The target is a 3D domain-containing protein from Caulobacteraceae.

Target sequence: MSVVTGTLPTGPVFNLKATLYHAGARGVGALDSLGCKVVAMRTVAIDTNLIPKRSILFIKETVGLKLPDGSVHDGYWYASDTGGAIKGQRIDLYTGGVHSAAKAEALNLARLTAVKVGDFKGCPPD

Starting minibinder: EFSSNLPLTEREKRAFLRQLREFMRKGKGEFFVRFRFSRKGKKFVLYIDFEPNEVKLIFIVNGKLKKKARIPRQSAEKILEEIDKLFSQ

Predicted complex (target, then binder):
């Protein structure tokens, strides 16, 4: 019944400067660049010349971020969005309605460590 | 709430150590590992972040943060011993 399952996230590593975007900000709609619903604390905008669209990214610095419902972030993000200002070693994290709480966390936005661990199909999971 | 002991049997601790040793061989330098287990309907997650000189431990129960700690970077056995100490308080 009790099984200890370990995972070592491996894959291409990207060192990225991050910004945050939220619901209601100028130019932010309900859909990502795939035509899928943006998902708070899951959707990221990336430069598709650097990071393939539909990449699943593990960002270790986001592990343990507190969410309003009392849960914590597991570090997994879905690269389903783009933005005109998001080029090169940049990433934009969609915080949705939890933007203020996410902004209050002491993330070093100057440099995040993202590991591409896979690809997703369809739309990002909620 | 989580009690003072890490909820692993001796058999589970041995499985943890075998996997952690393998990850420490593969991970060289800086890397991040995640361990999951379930006990009595609770889901436990332990993240271990290997930095150059320290190891950051993040322990989550049913999606809620229960413990964070930093310890010196050391062998898998000593890491488990420190985890046990942290969760026996």
């Amino acid at each position: 019944m009790s099984v200890v399952t370990g995972t070592l996230p491996t894959g291409p590593v990207f060192n990225l400067k991050a910004t945050l975007y939220h619901a209601g900000a100028r130019g932010v709609g309900a859909l990502d660049s795939l035509g899928c619903k943006v998902v708070a604390m899951r959707t990221v905008a990336i430069d598709t010349n650097l990071i393939p669209k539909r990449s699943i990214l593990f960002i270790k610095e986001t592990v343990g971020l507190k969410l309003p419902d009392g849960s914590v972030h597991d570090g997994y993000w879905y690269a389903s969005d783009t933005g005109g200002a998001i080029k090169g070693q940049r990433i934009d994290l969609y915080t949705g309605g939890v933007h203020s709480a996410a902004k209050a966390e002491a993330l070093n936005l100057a440099r995040l460590t993202a590991v591409k661990v896979g690809d997703f199909k369809g739309c990002p999971p909620d | 709430e989580f009690s003072s002991n890490l909820p692993l049997t001796e058999r589970e601790k041995r499985a943890f150590l075998r996997q952690l040793r393998e990850f420490m061989r593969k991970g060289k330098g800086e890397f991040f590992v995640r361990f999951r287990f379930s006990r009595k309907g609770k889901k436990f997650v332990l993240y271990i972040d290997f930095e150059p000189n320290e190891v950051k431990l993040i322990f989550i129960v049913n999606g809620k943060l229960k413990k964070k700690a930093r310890i010196p970077r050391q062998s898998a056995e000593k890491i488990l011993e420190e985890i046990d100490k942290l969760f026996s308080q």

All structures and outcomes here are computed predictions, and none comes from a binding experiment.

Design 1 edits the binder from P to R at position 7, S to Y at 38 and I to W at 58. It is a much poorer predicted binder, with no reliable placement on the target. The binder's S38, in strand 1, had hydrogen bonded through its backbone to the target's S2, while I58 grazed the target's V63. Two bulky rings may be hard to fit, but the cause is unresolved.

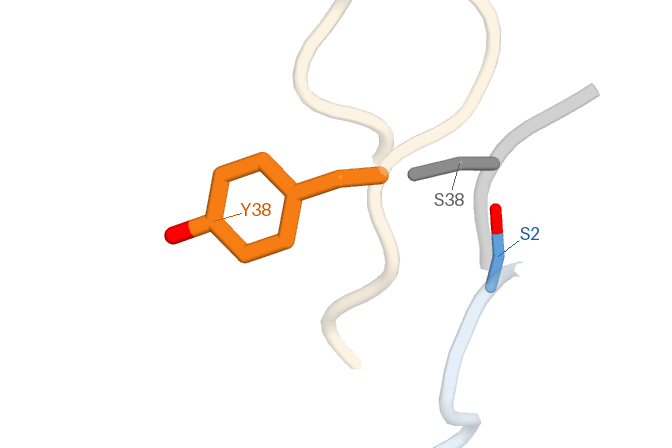
S to Y at binder position 38 near target S2, with the old side chain gray, the new one orange and target residues blue. Each close-up shows one of several predicted models, with close polar atoms joined by dashes; the text counts only contacts that most of the models share.

Design 2 returns to the start with L to D at position 8, I to Q at 60 and K to N at 64. The set is predicted to be severely damaging, leaving the binding mode uncertain. The binder's I60, in strand 3, had rested against the target's V72, and a polar amide is plausibly a worse partner for valine.

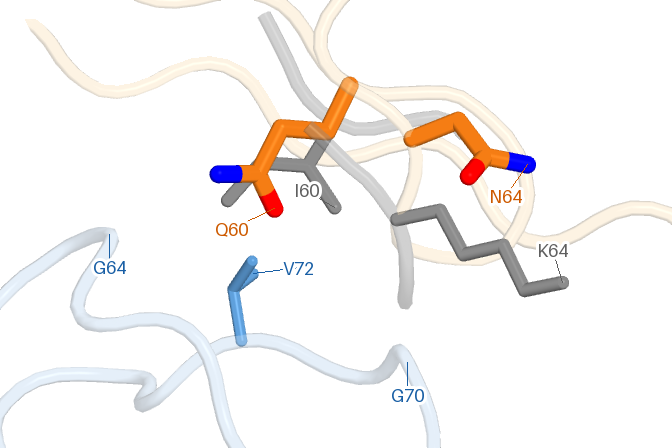
K to N at 64 and I to Q at 60, overlaid on the earlier pose, with target G64, G70 and V72.

Design 3 combines E to I at position 12, F to Y at 16 and R to K at 36, which is computed to be very unfavorable. No dependable complex emerges. In the binder's helix 1, E12 had hydrogen bonded to the target's S2, and both E12 and F16 had touched its V4. Isoleucine cannot make that side-chain bond, though any of the edits could be responsible.

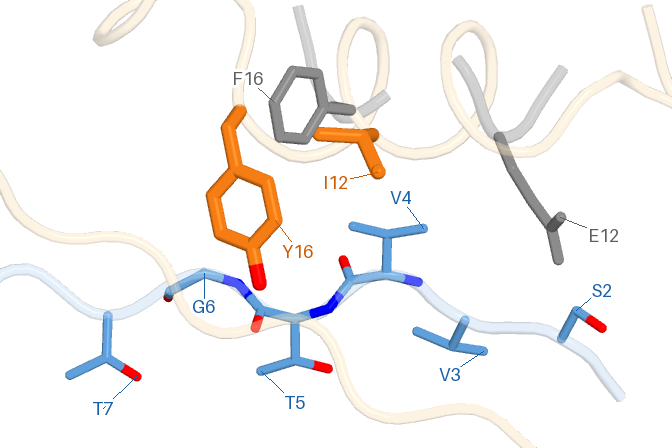
F to Y at 16 and E to I at 12, overlaid on the earlier pose, with target S2 through T7.

Design 4 has F to L at position 32, V to H at 33 and K to I at 64. These are predicted to be very harmful, and the docking becomes doubtful. In strand 1, the binder's F32 had covered the target's F58, K60 and V63, and V33 had met its L8. Histidine may be too polar beside that leucine.

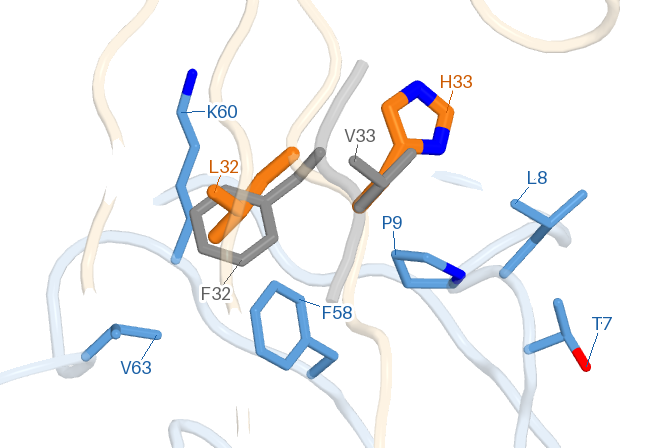
F to L at 32 and V to H at 33, with target L8, F58, K60 and V63.

Design 5, with Q to M at position 19, G to Q at 27 and F to S at 32, is a far poorer predicted binder without a credible pose. The binder's Q19 had reached from helix 1 to hydrogen bond with the backbone of the target's V4 and G6. Methionine lacks the amide for this, and serine removes the ring at 32.

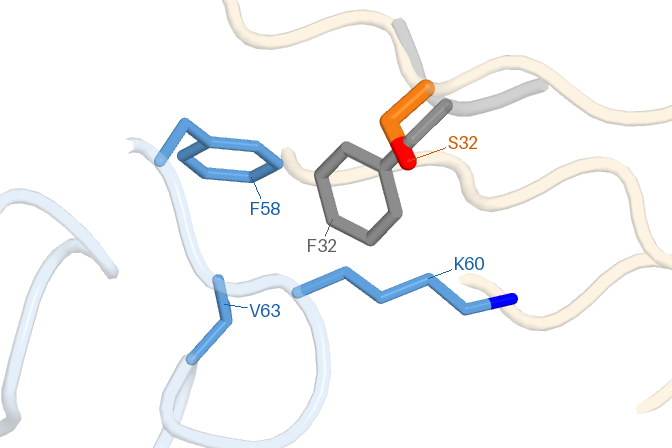
F to S at 32, overlaid on the earlier pose, with target F58, K60 and V63.

Design 6 makes Q to I at position 19, R to F at 39 and Y to V at 47. The combination is computed to be strongly unfavorable, and its placement is unreliable. The binder's Y47, in strand 2, had lain against the target's V63 and hydrogen bonded to the backbone of its D74. Polar anchors at both 19 and 47 are removed, which may explain the loss.

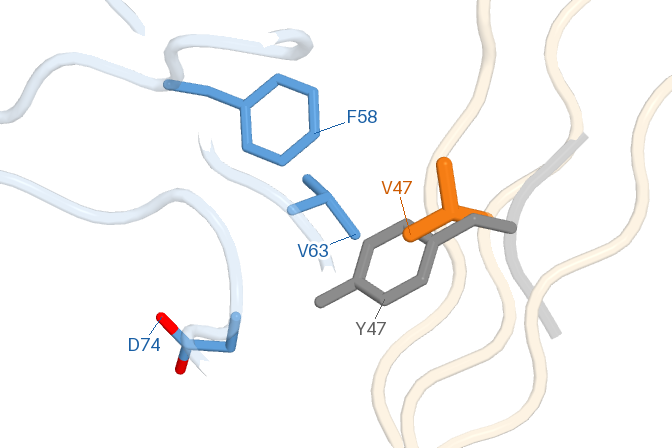
Y to V at 47, with target F58, V63 and D74.

Design 7 brings E to Q at position 12, F to N at 37 and K to R at 64. They are predicted to be tolerated, with no real gain. The binder's Q12 still touches the target's V4 but lacks the bond to its S2, and N37 only skims the target's first residues. The pose shifts, costing the binder's Q19 its hydrogen bonds while its E30 gains a salt bridge to the target's K60. These changes may offset one another, and the start remains the running best.

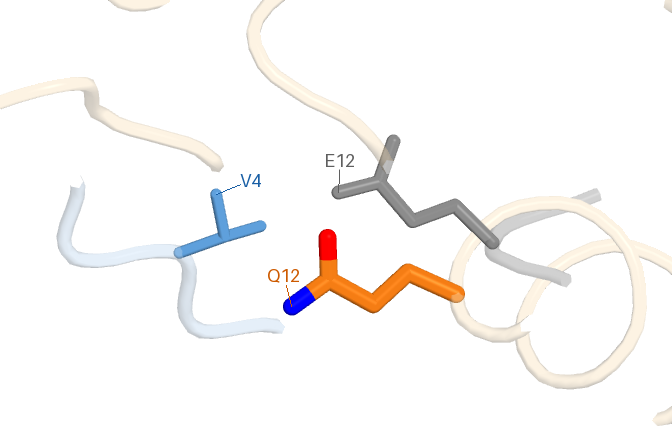
E to Q at 12 beside target V4, with the old binder overlaid on the new pose.

In design 8, the edits are F to M at position 16, R to F at 39 and G to A at 63. They are predicted to be harmless but bring no advance, so none is kept. The binder's M16 preserves a nonpolar contact with the target's V4, and A63 retains the loop's backbone hydrogen bond to the target's V72. Since F39 is accepted here, suspicion in design 6 falls more on positions 19 and 47.

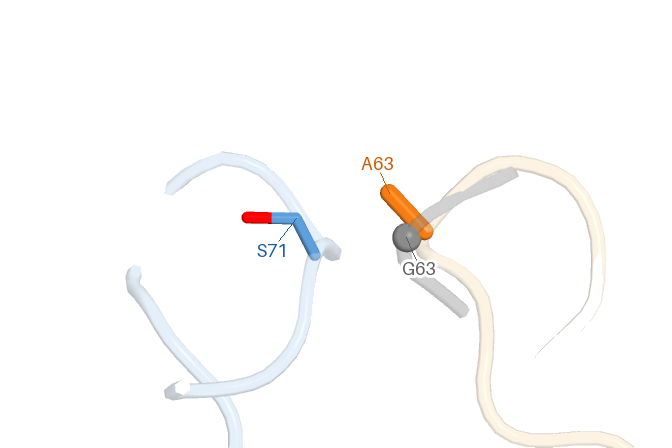
G to A at 63, with target S71.

Design 9 uses F to W at position 16, F to E at 32 and F to L at 35. It is a poorer predicted binder whose pose cannot be trusted. Glutamate at 32 could in principle pair with the target's K60, but it also brings charge near the target's nonpolar F58 and V63. The binder also loses the F35 ring that lay over the target's G6.

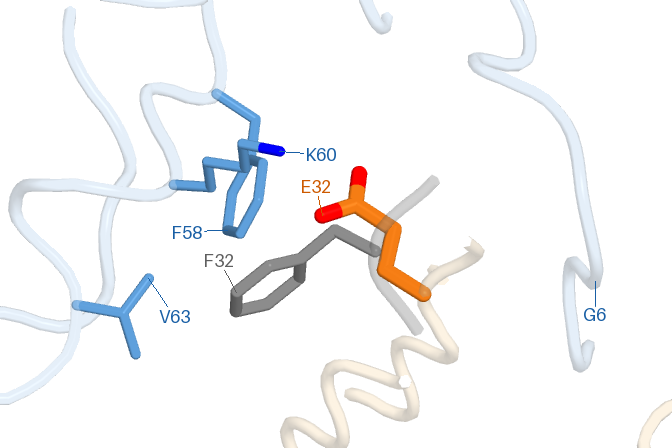
F to E at 32, with target G6, F58, K60 and V63.

Design 10 carries E to L at position 12, F to H at 35 and F to V at 37. Together they are predicted to be highly damaging, with no convincing complex. The binder's F35 and F37 had covered the target's G6 and V4 from strand 1. Glycine leaves its backbone exposed to a flat ring, and more polar or smaller replacements may cover this stretch less well.

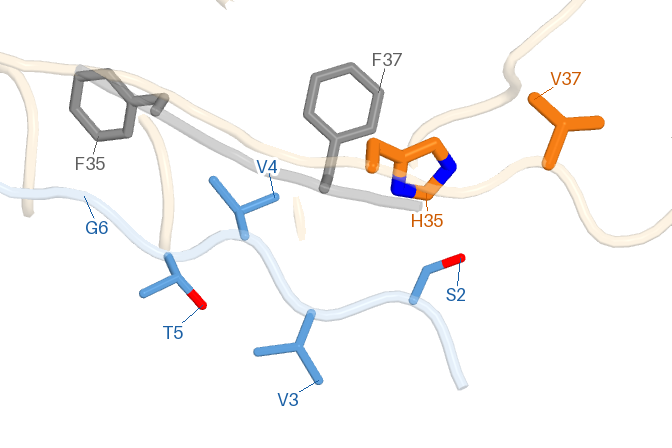
F to H at 35 and F to V at 37, overlaid on the earlier pose, with target S2 through G6.

For design 11, the edits are Q to S at position 19, F to Y at 32 and I to A at 58. The result is computed to be very unfavorable, and the binding mode is unclear. Serine is probably too short to reach the target backbone as the binder's Q19 did. Alanine in strand 3 may also weaken the binder's own packing.

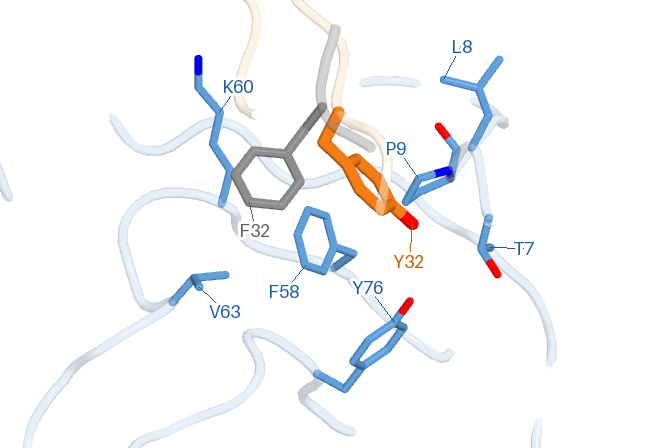
F to Y at 32, overlaid on the earlier pose, with target P9, F58, K60 and V63.

Design 12 joins Q to M at position 19, F to L at 31 and N to K at 53. This is predicted to be very harmful, again without a reliable pose. The binder loses its Q19 amide and the F31 ring that met the target's L8. Both belong to the grip on the target's N-terminal segment, so either could matter.

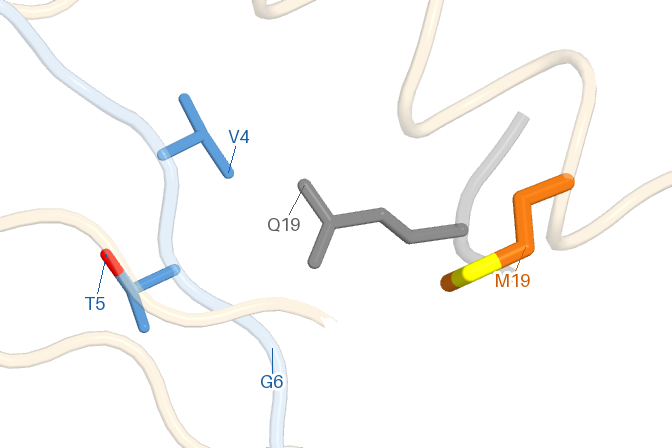
Q to M at 19, overlaid on the earlier pose, with target V4, T5 and G6.

Design 13 introduces G to N at position 27, S to R at 38 and K to R at 64. It is a better predicted binder and becomes the running best, with all three edits carried forward. In strand 4, the binder's K64 had only brushed the target's G70, whereas R64 lies against it and hydrogen bonds to its backbone. Arginine's broad, donor-rich tip suits exposed backbone. The binder's N27 and R38 just graze the target's L8 and V3, respectively. R64 is a plausible contributor, although it came with no gain in design 7.

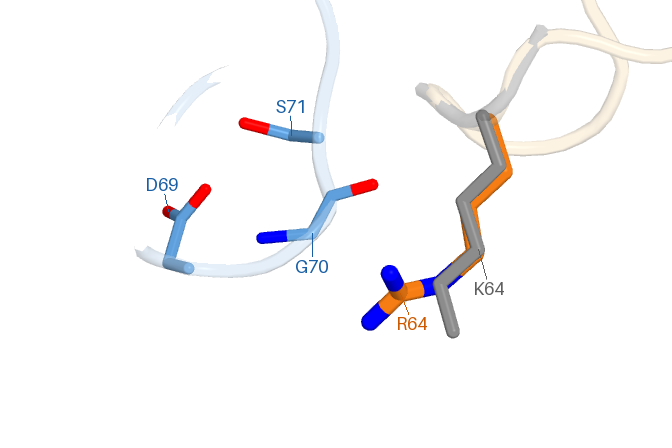
K to R at 64, with target D69, G70 and S71.

Design 14 adds F to I at position 16, Q to M at 19 and R to I at 34. Relative to the new running best, it is computed to be unfavorable. The binder's I34 keeps the backbone bond to the target's T7 and gains contact with its F58 and Y76. However, M19 touches the target's V4 and G6 without hydrogen bonding, and the salt bridge from binder D49 to target K60 disappears. These polar losses may outweigh the added packing.

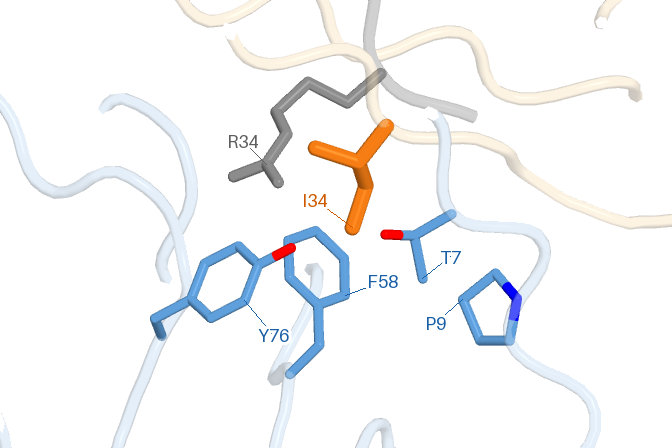
R to I at 34, with target T7, P9, F58 and Y76.

Design 15 applies A to T at position 15, V to Y at 33 and R to L at 34, which is predicted to be harmful. The binder's Y33 hydrogen bonds to the backbone of the target's G6, and L34 meets its F58 and Y76. Yet the backbone bonds from binder positions 34 and 36 to the target's T7 and T5 are lost, suggesting that new side-chain contacts do not repay disrupted strand pairing.

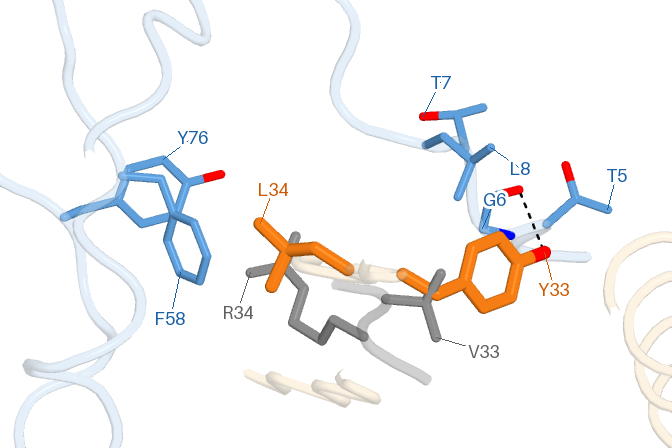
R to L at 34 and V to Y at 33, with target T5, G6, T7, F58 and Y76.

Design 16, with A to V at position 15, F to H at 16 and R to Y at 38, is a poorer predicted binder. Binder positions 15 and 16 both let go of the target's V4, and Y38 finds no lasting partner. The pose moves and the binder's Q19 loses its hydrogen bonds, so helix 1 seems to hold the target less well.

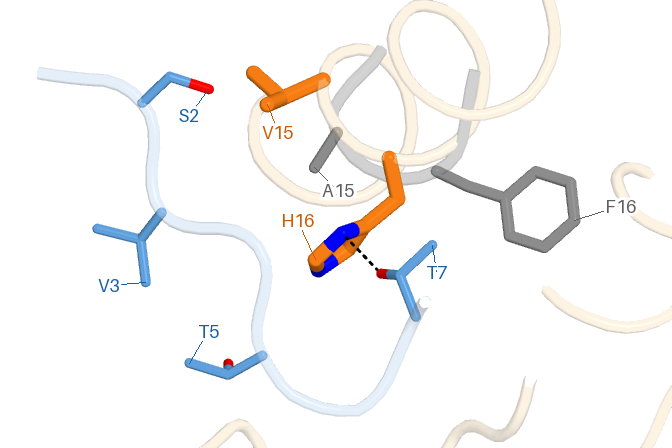
F to H at 16 and A to V at 15, with target S2, V3, T5 and T7 and the old binder overlaid on the new pose.

Design 17 contains F to Q at position 23, D to Y at 49 and L to F at 65. The edits are predicted to be severely damaging, leaving no trustworthy pose. The binder's F23, in helix 1, had covered the target's G6, T7 and L8, and D49, in strand 2, had paired with its K60. Giving up both a nonpolar surface and a complementary charge is a likely cause.

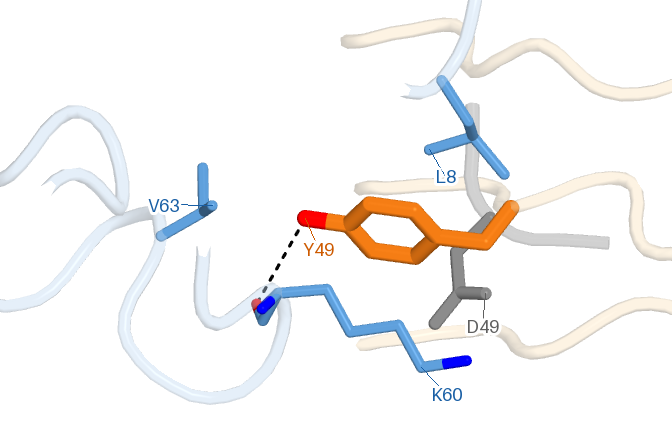
D to Y at 49, with target L8, K60 and V63.

Design 18 makes R to I at position 34, V to M at 45 and K to R at 68. It is computed to be strongly favorable, and all three edits enter the running best. The binder's V45, in strand 2, had no regular contact, but the longer M45 reaches the target's F58, D74 and Y76. Binder I34 also meets that F58 while keeping its backbone bond to the target's T7, and R68 only brushes the target's G64. The pose shifts, drawing the binder's E12 and F16 off the target's V4. Nonpolar packing around the target's aromatic rings probably helps, but I34 also appeared in the poorer design 14, so the credit belongs to the combination.

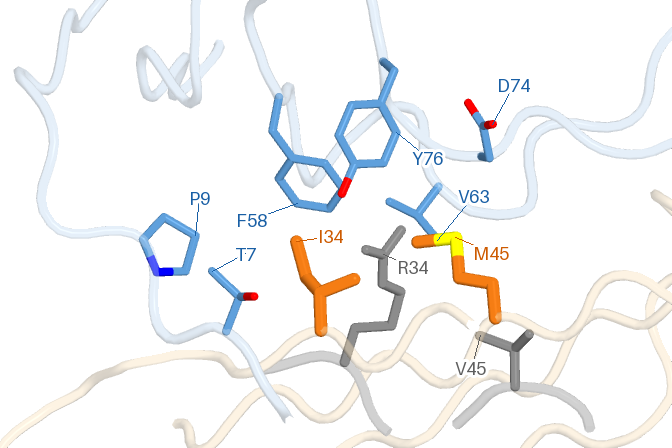
R to I at 34 and V to M at 45, with target T7, F58, D74 and Y76.

Design 19 has F to I at position 16, F to P at 32 and I to V at 48. They are predicted to be tolerated without improving matters, and are not kept. The binder's P32 retains the target's P9 but gives up its F58, K60 and V115. Meanwhile, binder I16 and E12 reach the target's V4, perhaps compensating, and V48 stays off the interface. A ring as large as phenylalanine is therefore dispensable at 32 in this setting.

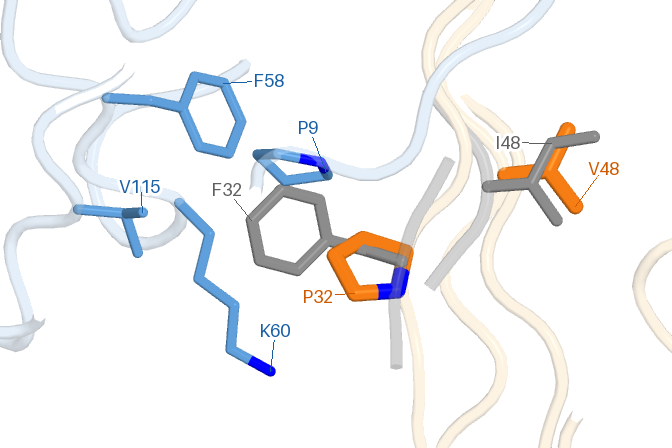
F to P at 32 and I to V at 48, with target P9, F58, K60 and V115.

The overall best is design 18, a far better predicted binder than the start, with a confidently modelled interface. It carries N27, I34, R38, M45, R64 and R68.

Final sequence: EFSSNLPLTEREKRAFLRQLREFMRKNKGEFFVIFRFRRKGKKFMLYIDFEPNEVKLIFIVNGRLKKRARIPRQSAEKILEEIDKLFSQ

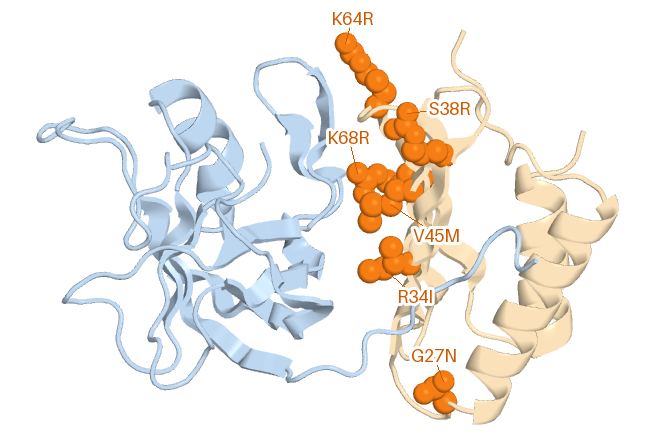
The final complex, with the target pale blue, the binder pale orange and side chains that differ from the start as orange spheres.

The predictions favor a binder that grips the target's V4 to L8 segment. This takes backbone pairing at binder position 34, an amide at 19 to hydrogen bond with the target backbone, and nonpolar cover from F23, F31, V33, F35 and F37. Around the target's F58, V63 and Y76, they favor nonpolar or aromatic binder residues such as I34, M45 and Y47, with an acid at 49 facing the target's K60. Near the target's G70 and V72, they favor the binder's nonpolar I60, a backbone bond from 63 and arginine at 64.

Binder positions 16 and 32 accept some nonpolar alternatives. Because the edits came in groups, individual preferences remain inferences, but the predictions argue against removing the amide at 19, breaking the strand pairing, or putting polar side chains at 23, 32, 35 or 60.